# Designing a minibinder for ferredoxin

Target, ferredoxin: MSTIIHFRDKCIGCNSCIEIAPEFWEMSKEDGKSKLKDSIDKKGIYQKKIHKIDLDKNKEATESCPVNCIQVID

Starting binder, 72 residues: SPFMAAVVKVLLIFYYAGKARMAEAFLESQIEEQRGERERAKKLKTILRYIRGNRGNDAEIISFLERALKNQ

This is the structural model for those sequences.
Amino acid sequence: MSTIIHFRDKCIGCNSCIEIAPEFWEMSKEDGKSKLKDSIDKKGIYQKKIHKIDLDKNKEATESCPVNCIQVID
Amino acid sequence: SPFMAAVVKVLLIFYYAGKARMAEAFLESQIEEQRGERERAKKLKTILRYIRGNRGNDAEIISFLERALKNQ
């Protein structure tokens, strides 16, 4: 199992992660930032466990983020 | 990233001067120069896509670039 970590406060609303991995990311209508679907909110840092089959797509989302607000931990 | 911060600062200088075409040309040349640096190129392309999607709205582009610089 691997973990996605989203530092949502740093998100600038570029939508790159949503385009790359729409199964995991969606746009929040409340503030225009990305939202990690079904994630656990720990004091503004969002976390989700994923299977290794989903690693590459979310790593691509990480690499495309201009502010490095996404991490994928194996 | 010092590199990303430097690029975003140059883009902001062009937009503050009303030189959107020069900002886009500079960013396009940086993407080509960084083609061997996969993560850098991807991040620059993300910024270019946002700029192209907001052409004519320099206020929104400036706001986006200022947020990007702040969060480097």

The site on the target includes helical residues D9, K10, S16, E19, E60, E63 and S64, and loop residues I12, G13, C14 and C65 through N68. The binder faces it with helices 3 and 4 and its final residue. All structures and binding effects here are computed, not measured, and may be mistaken.

Each round alters the reference, meaning the best design so far. Substitutions are always in the binder.

## Round 1

K43V and A68M are made together. In helix 3, K43 lies against target E63, C65 and P66 and hydrogen-bonds to N68. In helix 4, A68 grazes target I12 and V67. Is predicted binding better afterward, or not?

Result: Not. It is far worse, and the pair is dropped. No reliable bound arrangement emerges. Valine cannot make lysine's hydrogen bond and methionine may crowd the interface, but their effects are not separated here.

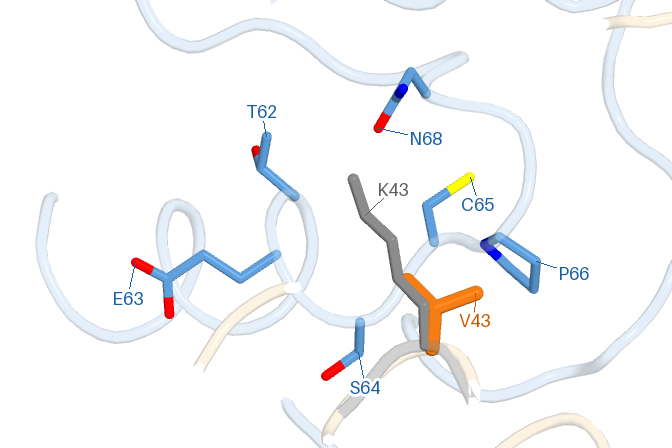
K43V overlaid on the earlier pose near target E63, P66 and N68, with the old side chain gray, the new one orange and target residues blue. Here and below, any dashes link polar atoms that lie close in one sampled model; only those that persist from model to model count as bonds in the text.

## Round 2

G53K adds a side chain in helix 3, where glycine has no steady contact with the target. Would you keep this variant or drop it?

Result: Either way; predicted binding hardly shifts, so the reference stays. The lysine only brushes target N15, probably too lightly to matter.

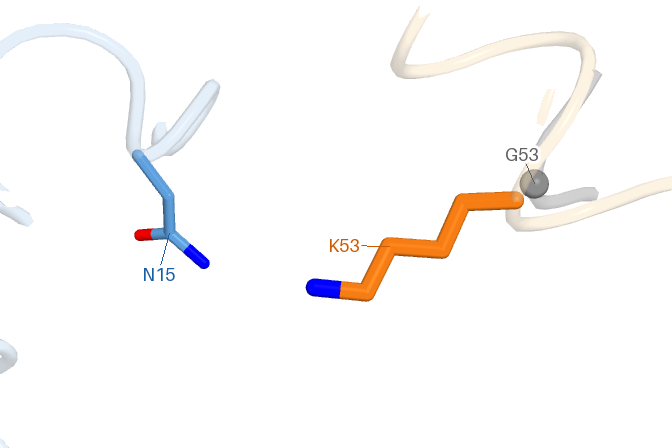
G53K beside target N15.

## Round 3

K43I replaces the lysine that meets target E63, C65, P66 and N68. Q72L replaces the terminal glutamine, which hydrogen-bonds to the backbone of target P66. Is the pair harmful or helpful to the modelled complex?

Result: Very harmful, and it is discarded. The binder's placement becomes uncertain. Both new side chains are nonpolar, so lost hydrogen bonding is a plausible cause, at either position or both.

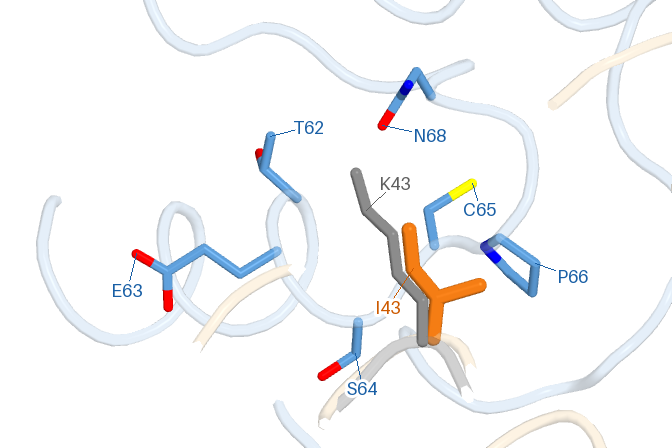
K43I overlaid on the earlier pose near target E63, P66 and N68.

## Round 4

Y50W enlarges a helix 3 ring resting on target C14. N71Q lengthens a helix 4 residue that touches target K10 and V67 and hydrogen-bonds to the K10 backbone. Is the variant predicted to bind less or more avidly than the reference?

Result: More avidly, and it becomes the reference. W50 keeps the C14 contact and adds a hydrogen bond to the target's G13 backbone, presumably through its ring NH. Q71 still touches K10 and V67 but loses the hydrogen bond. Either substitution, or both, could supply the gain.

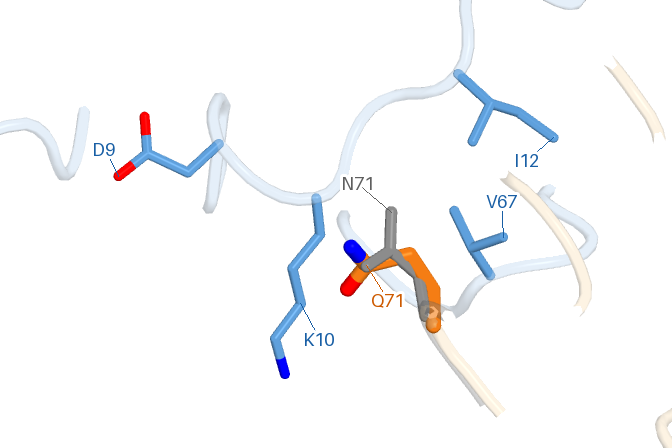
N71Q among target D9, K10, I12 and V67.

## Round 5

Q71R puts a positive charge in place of the glutamine lying against target K10 and V67. Does it improve complementarity at the modelled interface?

Result: No, predicted binding worsens sharply, and Q71 stays. The variant has no dependable docked position. Arginine may be too long here, or unwelcome beside the positive K10.

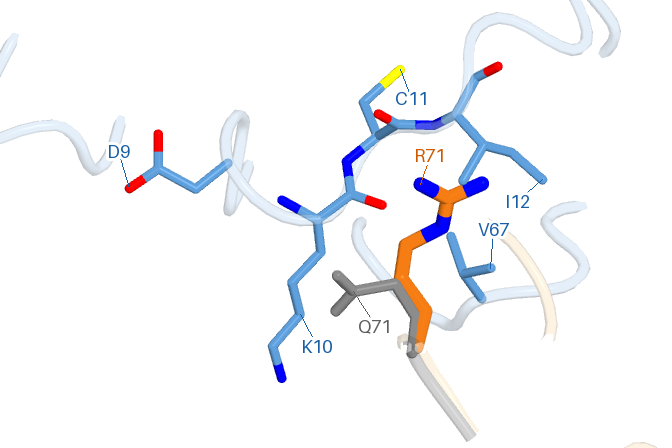
Q71R overlaid on the earlier pose near target D9, K10 and V67.

## Round 6

I47F brings an aromatic ring to helix 3, where isoleucine sits against target P66. Is predicted binding better after I47F, or not?

Result: Not. It is worse, so I47 remains. Phenylalanine still meets P66 and finds no new partner. The space may suit a compact side chain better than a broad, rigid ring.

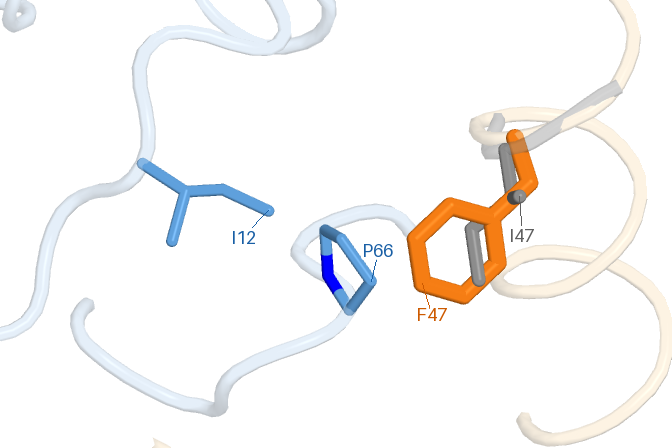
I47F near target I12 and P66.

## Round 7

K43L alone replaces the lysine that runs along target E63, C65 and P66 to hydrogen-bond with N68. Would you keep this variant or drop it?

Result: Drop it; predicted binding suffers badly, and no convincing complex forms. This time the loss belongs to position 43, which may also account for rounds 1 and 3. Valine, isoleucine and leucine all offer carbon for packing, but lack lysine's reach and charged, hydrogen-bonding tip.

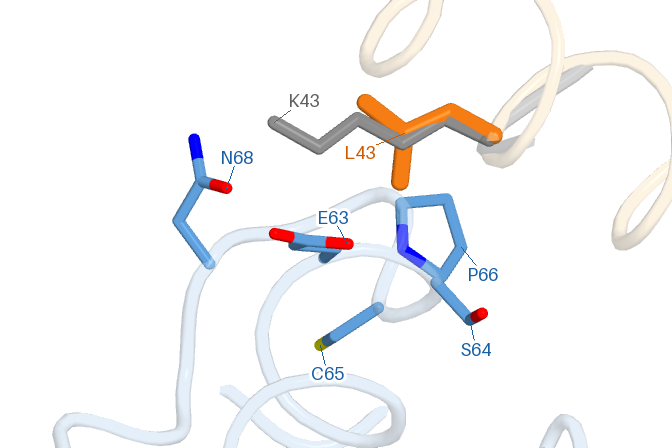
K43L overlaid on the earlier pose near target E63, P66 and N68.

## Round 8

Q72N shortens the terminal residue, which hydrogen-bonds to the backbone of target P66. Is this harmful or helpful to the modelled complex?

Result: Neither; it is roughly neutral, and the reference keeps Q72. Asparagine also bonds to the P66 backbone, perhaps because a flexible chain end can adjust to the shorter amide.

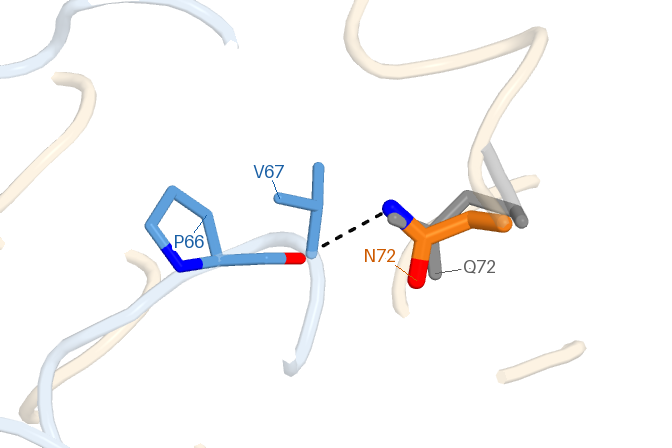
Q72N beside target P66 and V67.

## Round 9

A25S in helix 2 accompanies G53K in helix 3. Neither original residue steadily touches the target. Is the variant expected to bind less or more avidly than the reference?

Result: More avidly, and both substitutions carry forward. S25 makes no steady contact, while K53 forms a salt bridge with target E19. That bridge is an appealing explanation, but G53K was neutral in round 2, before W50 and Q71 arrived. Those residues or S25 may influence its effect, so lysine cannot take sole credit.

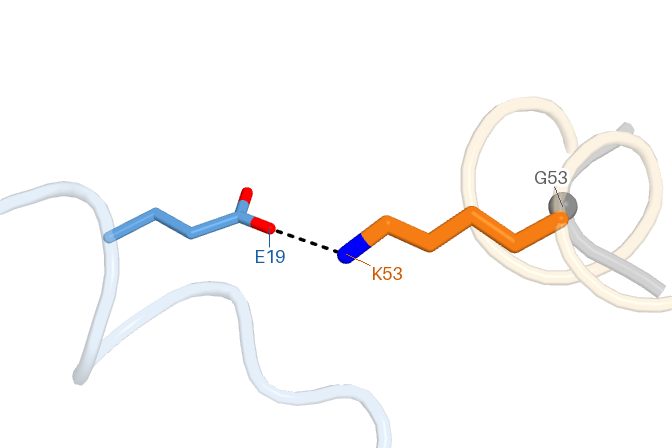
G53K beside target E19.

## Round 10

K42R and T46D both alter helix 3. In the current reference, K42 forms salt bridges with target E60 and E63. T46 nestles against target C14, S16 and P66 and hydrogen-bonds to the S64 backbone. Does the pair improve modelled complementarity?

Result: No, predicted binding falls steeply, and the pair is dropped. The binder cannot be placed with confidence. Aspartate would put a negative charge in a snug spot near an acidic patch, a likely cost, though the bulkier arginine could also contribute.

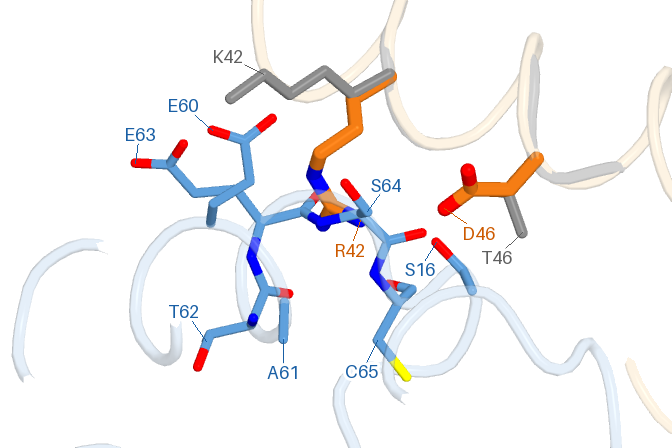
T46D and K42R overlaid on the earlier pose near target S16, E60, E63 and S64.

## Round 11

K42E reverses the charge that pairs with target E60 and E63. R67Q replaces a helix 4 arginine that lies along target I12 and hydrogen-bonds to its backbone. Is predicted binding better afterward, or not?

Result: Not. It is much worse, and the reference stands. No trustworthy binding mode appears. E42 would be expected to repel the target's glutamates, and Q67 may fall short of the I12 backbone; either could be responsible.

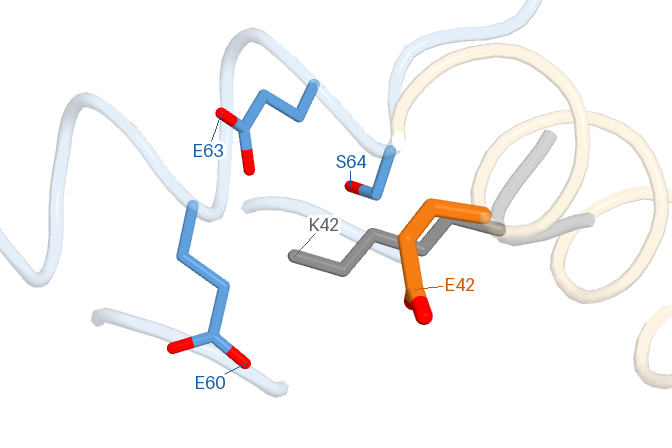
K42E near target E60, E63 and S64.

## Round 12

R67N alone puts a short, neutral amide in place of the arginine that touches target I12 and bonds to its backbone. Would you keep this variant or drop it?

Result: Drop it; predicted binding suffers severely, leaving the docking unresolved. Being polar is apparently not enough here. Arginine's length probably lets it cover I12 while donating a hydrogen bond, so its loss may have mattered in round 11 too.

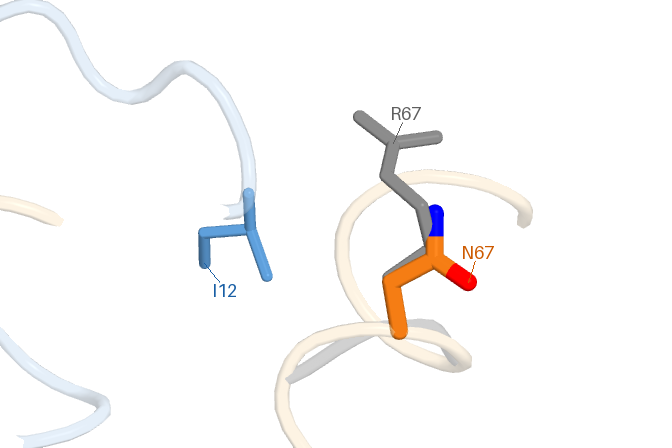
R67N overlaid on the earlier pose beside target I12.

## Round 13

W50K replaces the ring that rests on target C14 and hydrogen-bonds to the G13 backbone. A68T enlarges the alanine that skims target I12 and V67. Is the pair harmful or helpful to the modelled complex?

Result: Strongly harmful, and neither is kept. The variant lacks a well-defined place on the target. Lysine gives up tryptophan's flat packing surface, while branched threonine may fit poorly in helix 4. The blame cannot be divided.

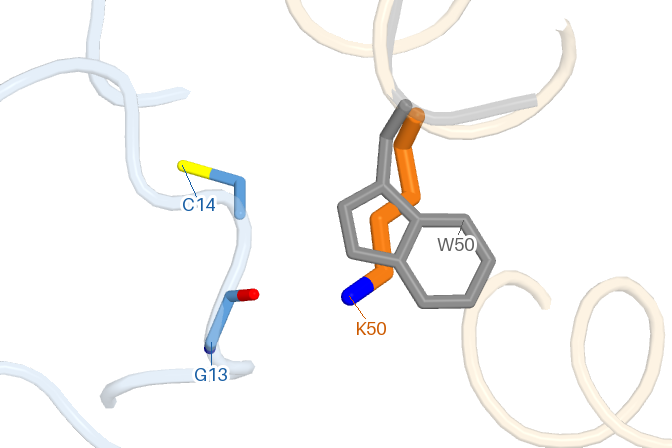
W50K overlaid on the earlier pose near target G13 and C14.

## Round 14

F64V and R67A shrink neighboring side chains on helix 4. F64 covers target I12 and C14, while R67 touches I12 and bonds to its backbone. Is the variant predicted to bind less or more avidly than the reference?

Result: Far less avidly, so it is set aside. No credible complex is found, probably because much of the cover over I12 is gone. Since replacing R67 was enough to do this in round 12, the importance of F64 remains unsettled.

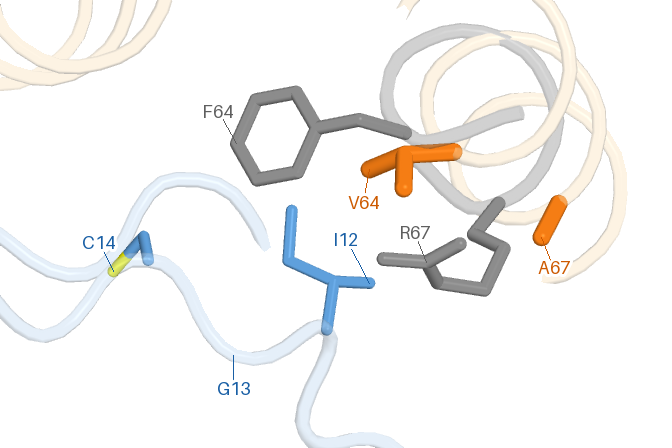
F64V and R67A overlaid on the earlier pose near target I12, G13 and C14.

## Round 15

E39I puts a nonpolar side chain in helix 3, where glutamate lies against target E63, close to its like charge. Does it improve modelled complementarity?

Result: Yes, predicted binding improves, and this becomes the reference. I39 keeps the contact with E63 without the negative charge. Relief of repulsion is the likely reason, and the gain comes despite a lost salt bridge between binder R49 and target E19.

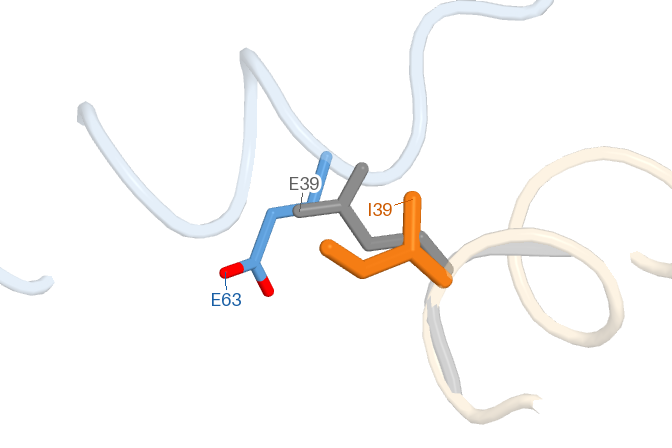
E39I beside target E63.

## Round 16

Q71R is made on the updated reference, where glutamine still touches target K10 and V67. Is predicted binding better after Q71R, or not?

Result: Not. It is far worse, and Q71 stays. This time arginine can be seen keeping both contacts and adding a hydrogen bond to the target's D9 backbone. These contacts do not explain the loss, though bulk or charge near K10 would fit both this round and round 5.

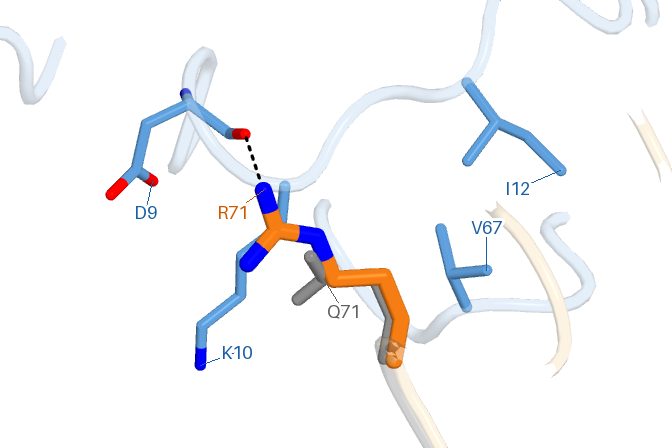
Q71R among target D9, K10, I12 and V67.

## Round 17

I39F swaps the isoleucine against target E63 for an aromatic ring. Would you keep this variant or drop it?

Result: Drop it; predicted binding suffers. F39 still touches E63, so the contacts alone give no reason. Both residues are uncharged, which suggests that size or shape also matters here.

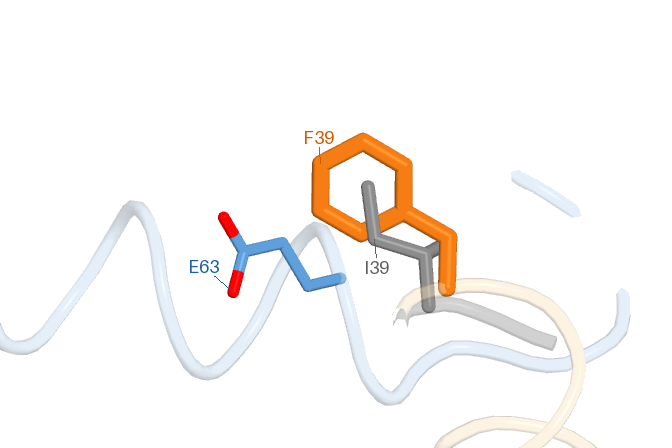
I39F beside target E63.

## Round 18

I47V trims a carbon from the side chain resting on target P66. Is this harmful or helpful to the modelled complex?

Result: Neither; it is about neutral, and the reference keeps I47. Valine preserves the P66 contact. Elsewhere, binder R49 regains its salt bridge with target E19, while binder K43 loses touch with target C65. Together with round 6, this suggests that position 47 tolerates slight shrinking better than added bulk.

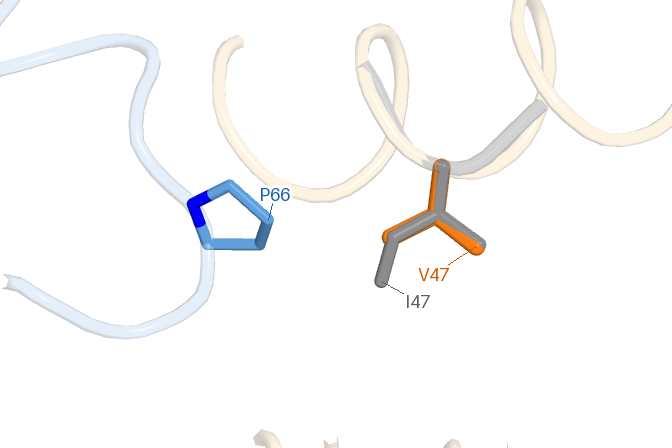
I47V beside target P66.

## The resulting design

The best design is the one from round 15: SPFMAAVVKVLLIFYYAGKARMAESFLESQIEEQRGERIRAKKLKTILRWIRKNRGNDAEIISFLERALKQQ

It carries A25S, E39I, Y50W, G53K and N71Q. It is predicted to bind far better than the starting design, with a confidently modelled interface.

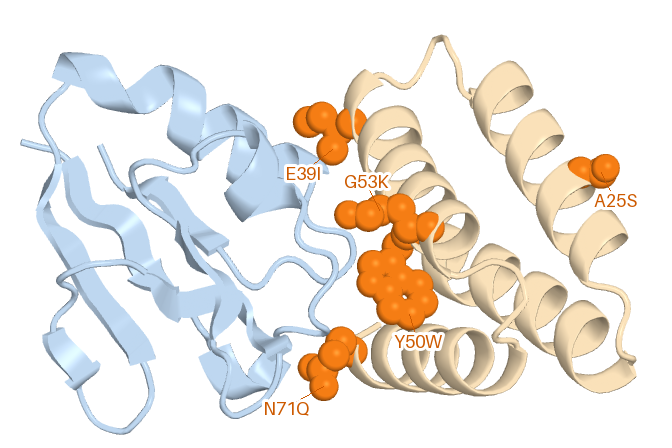
The whole final complex, with the target pale blue, the binder pale orange and side chains that differ from the start as orange spheres.

## What this target wants

The predictions favor long, positive side chains at binder positions 43 and 67. K43 spans target E63, C65 and P66 to reach N68, while R67 covers I12 and bonds to its backbone. Replacing either alone brings a large predicted loss.

Toward the target's acidic residues, the favored design places R38 and K42 by E63, and K53 by E19. Position 39 does better with isoleucine than with glutamate or phenylalanine.

Around target I12, C14 and P66, the design uses rings at W50 and F64, a small hydroxyl-bearing T46, and isoleucine at 47, where valine also serves. Evidence for the first three comes only from paired substitutions. Neutral amides suit the binder's end: glutamine at 71, and glutamine or asparagine at 72.

The predictions argue against nonpolar residues at 43, shorter ones at 67, phenylalanine at 39 or 47, arginine at 71, and negative charge close to target E63.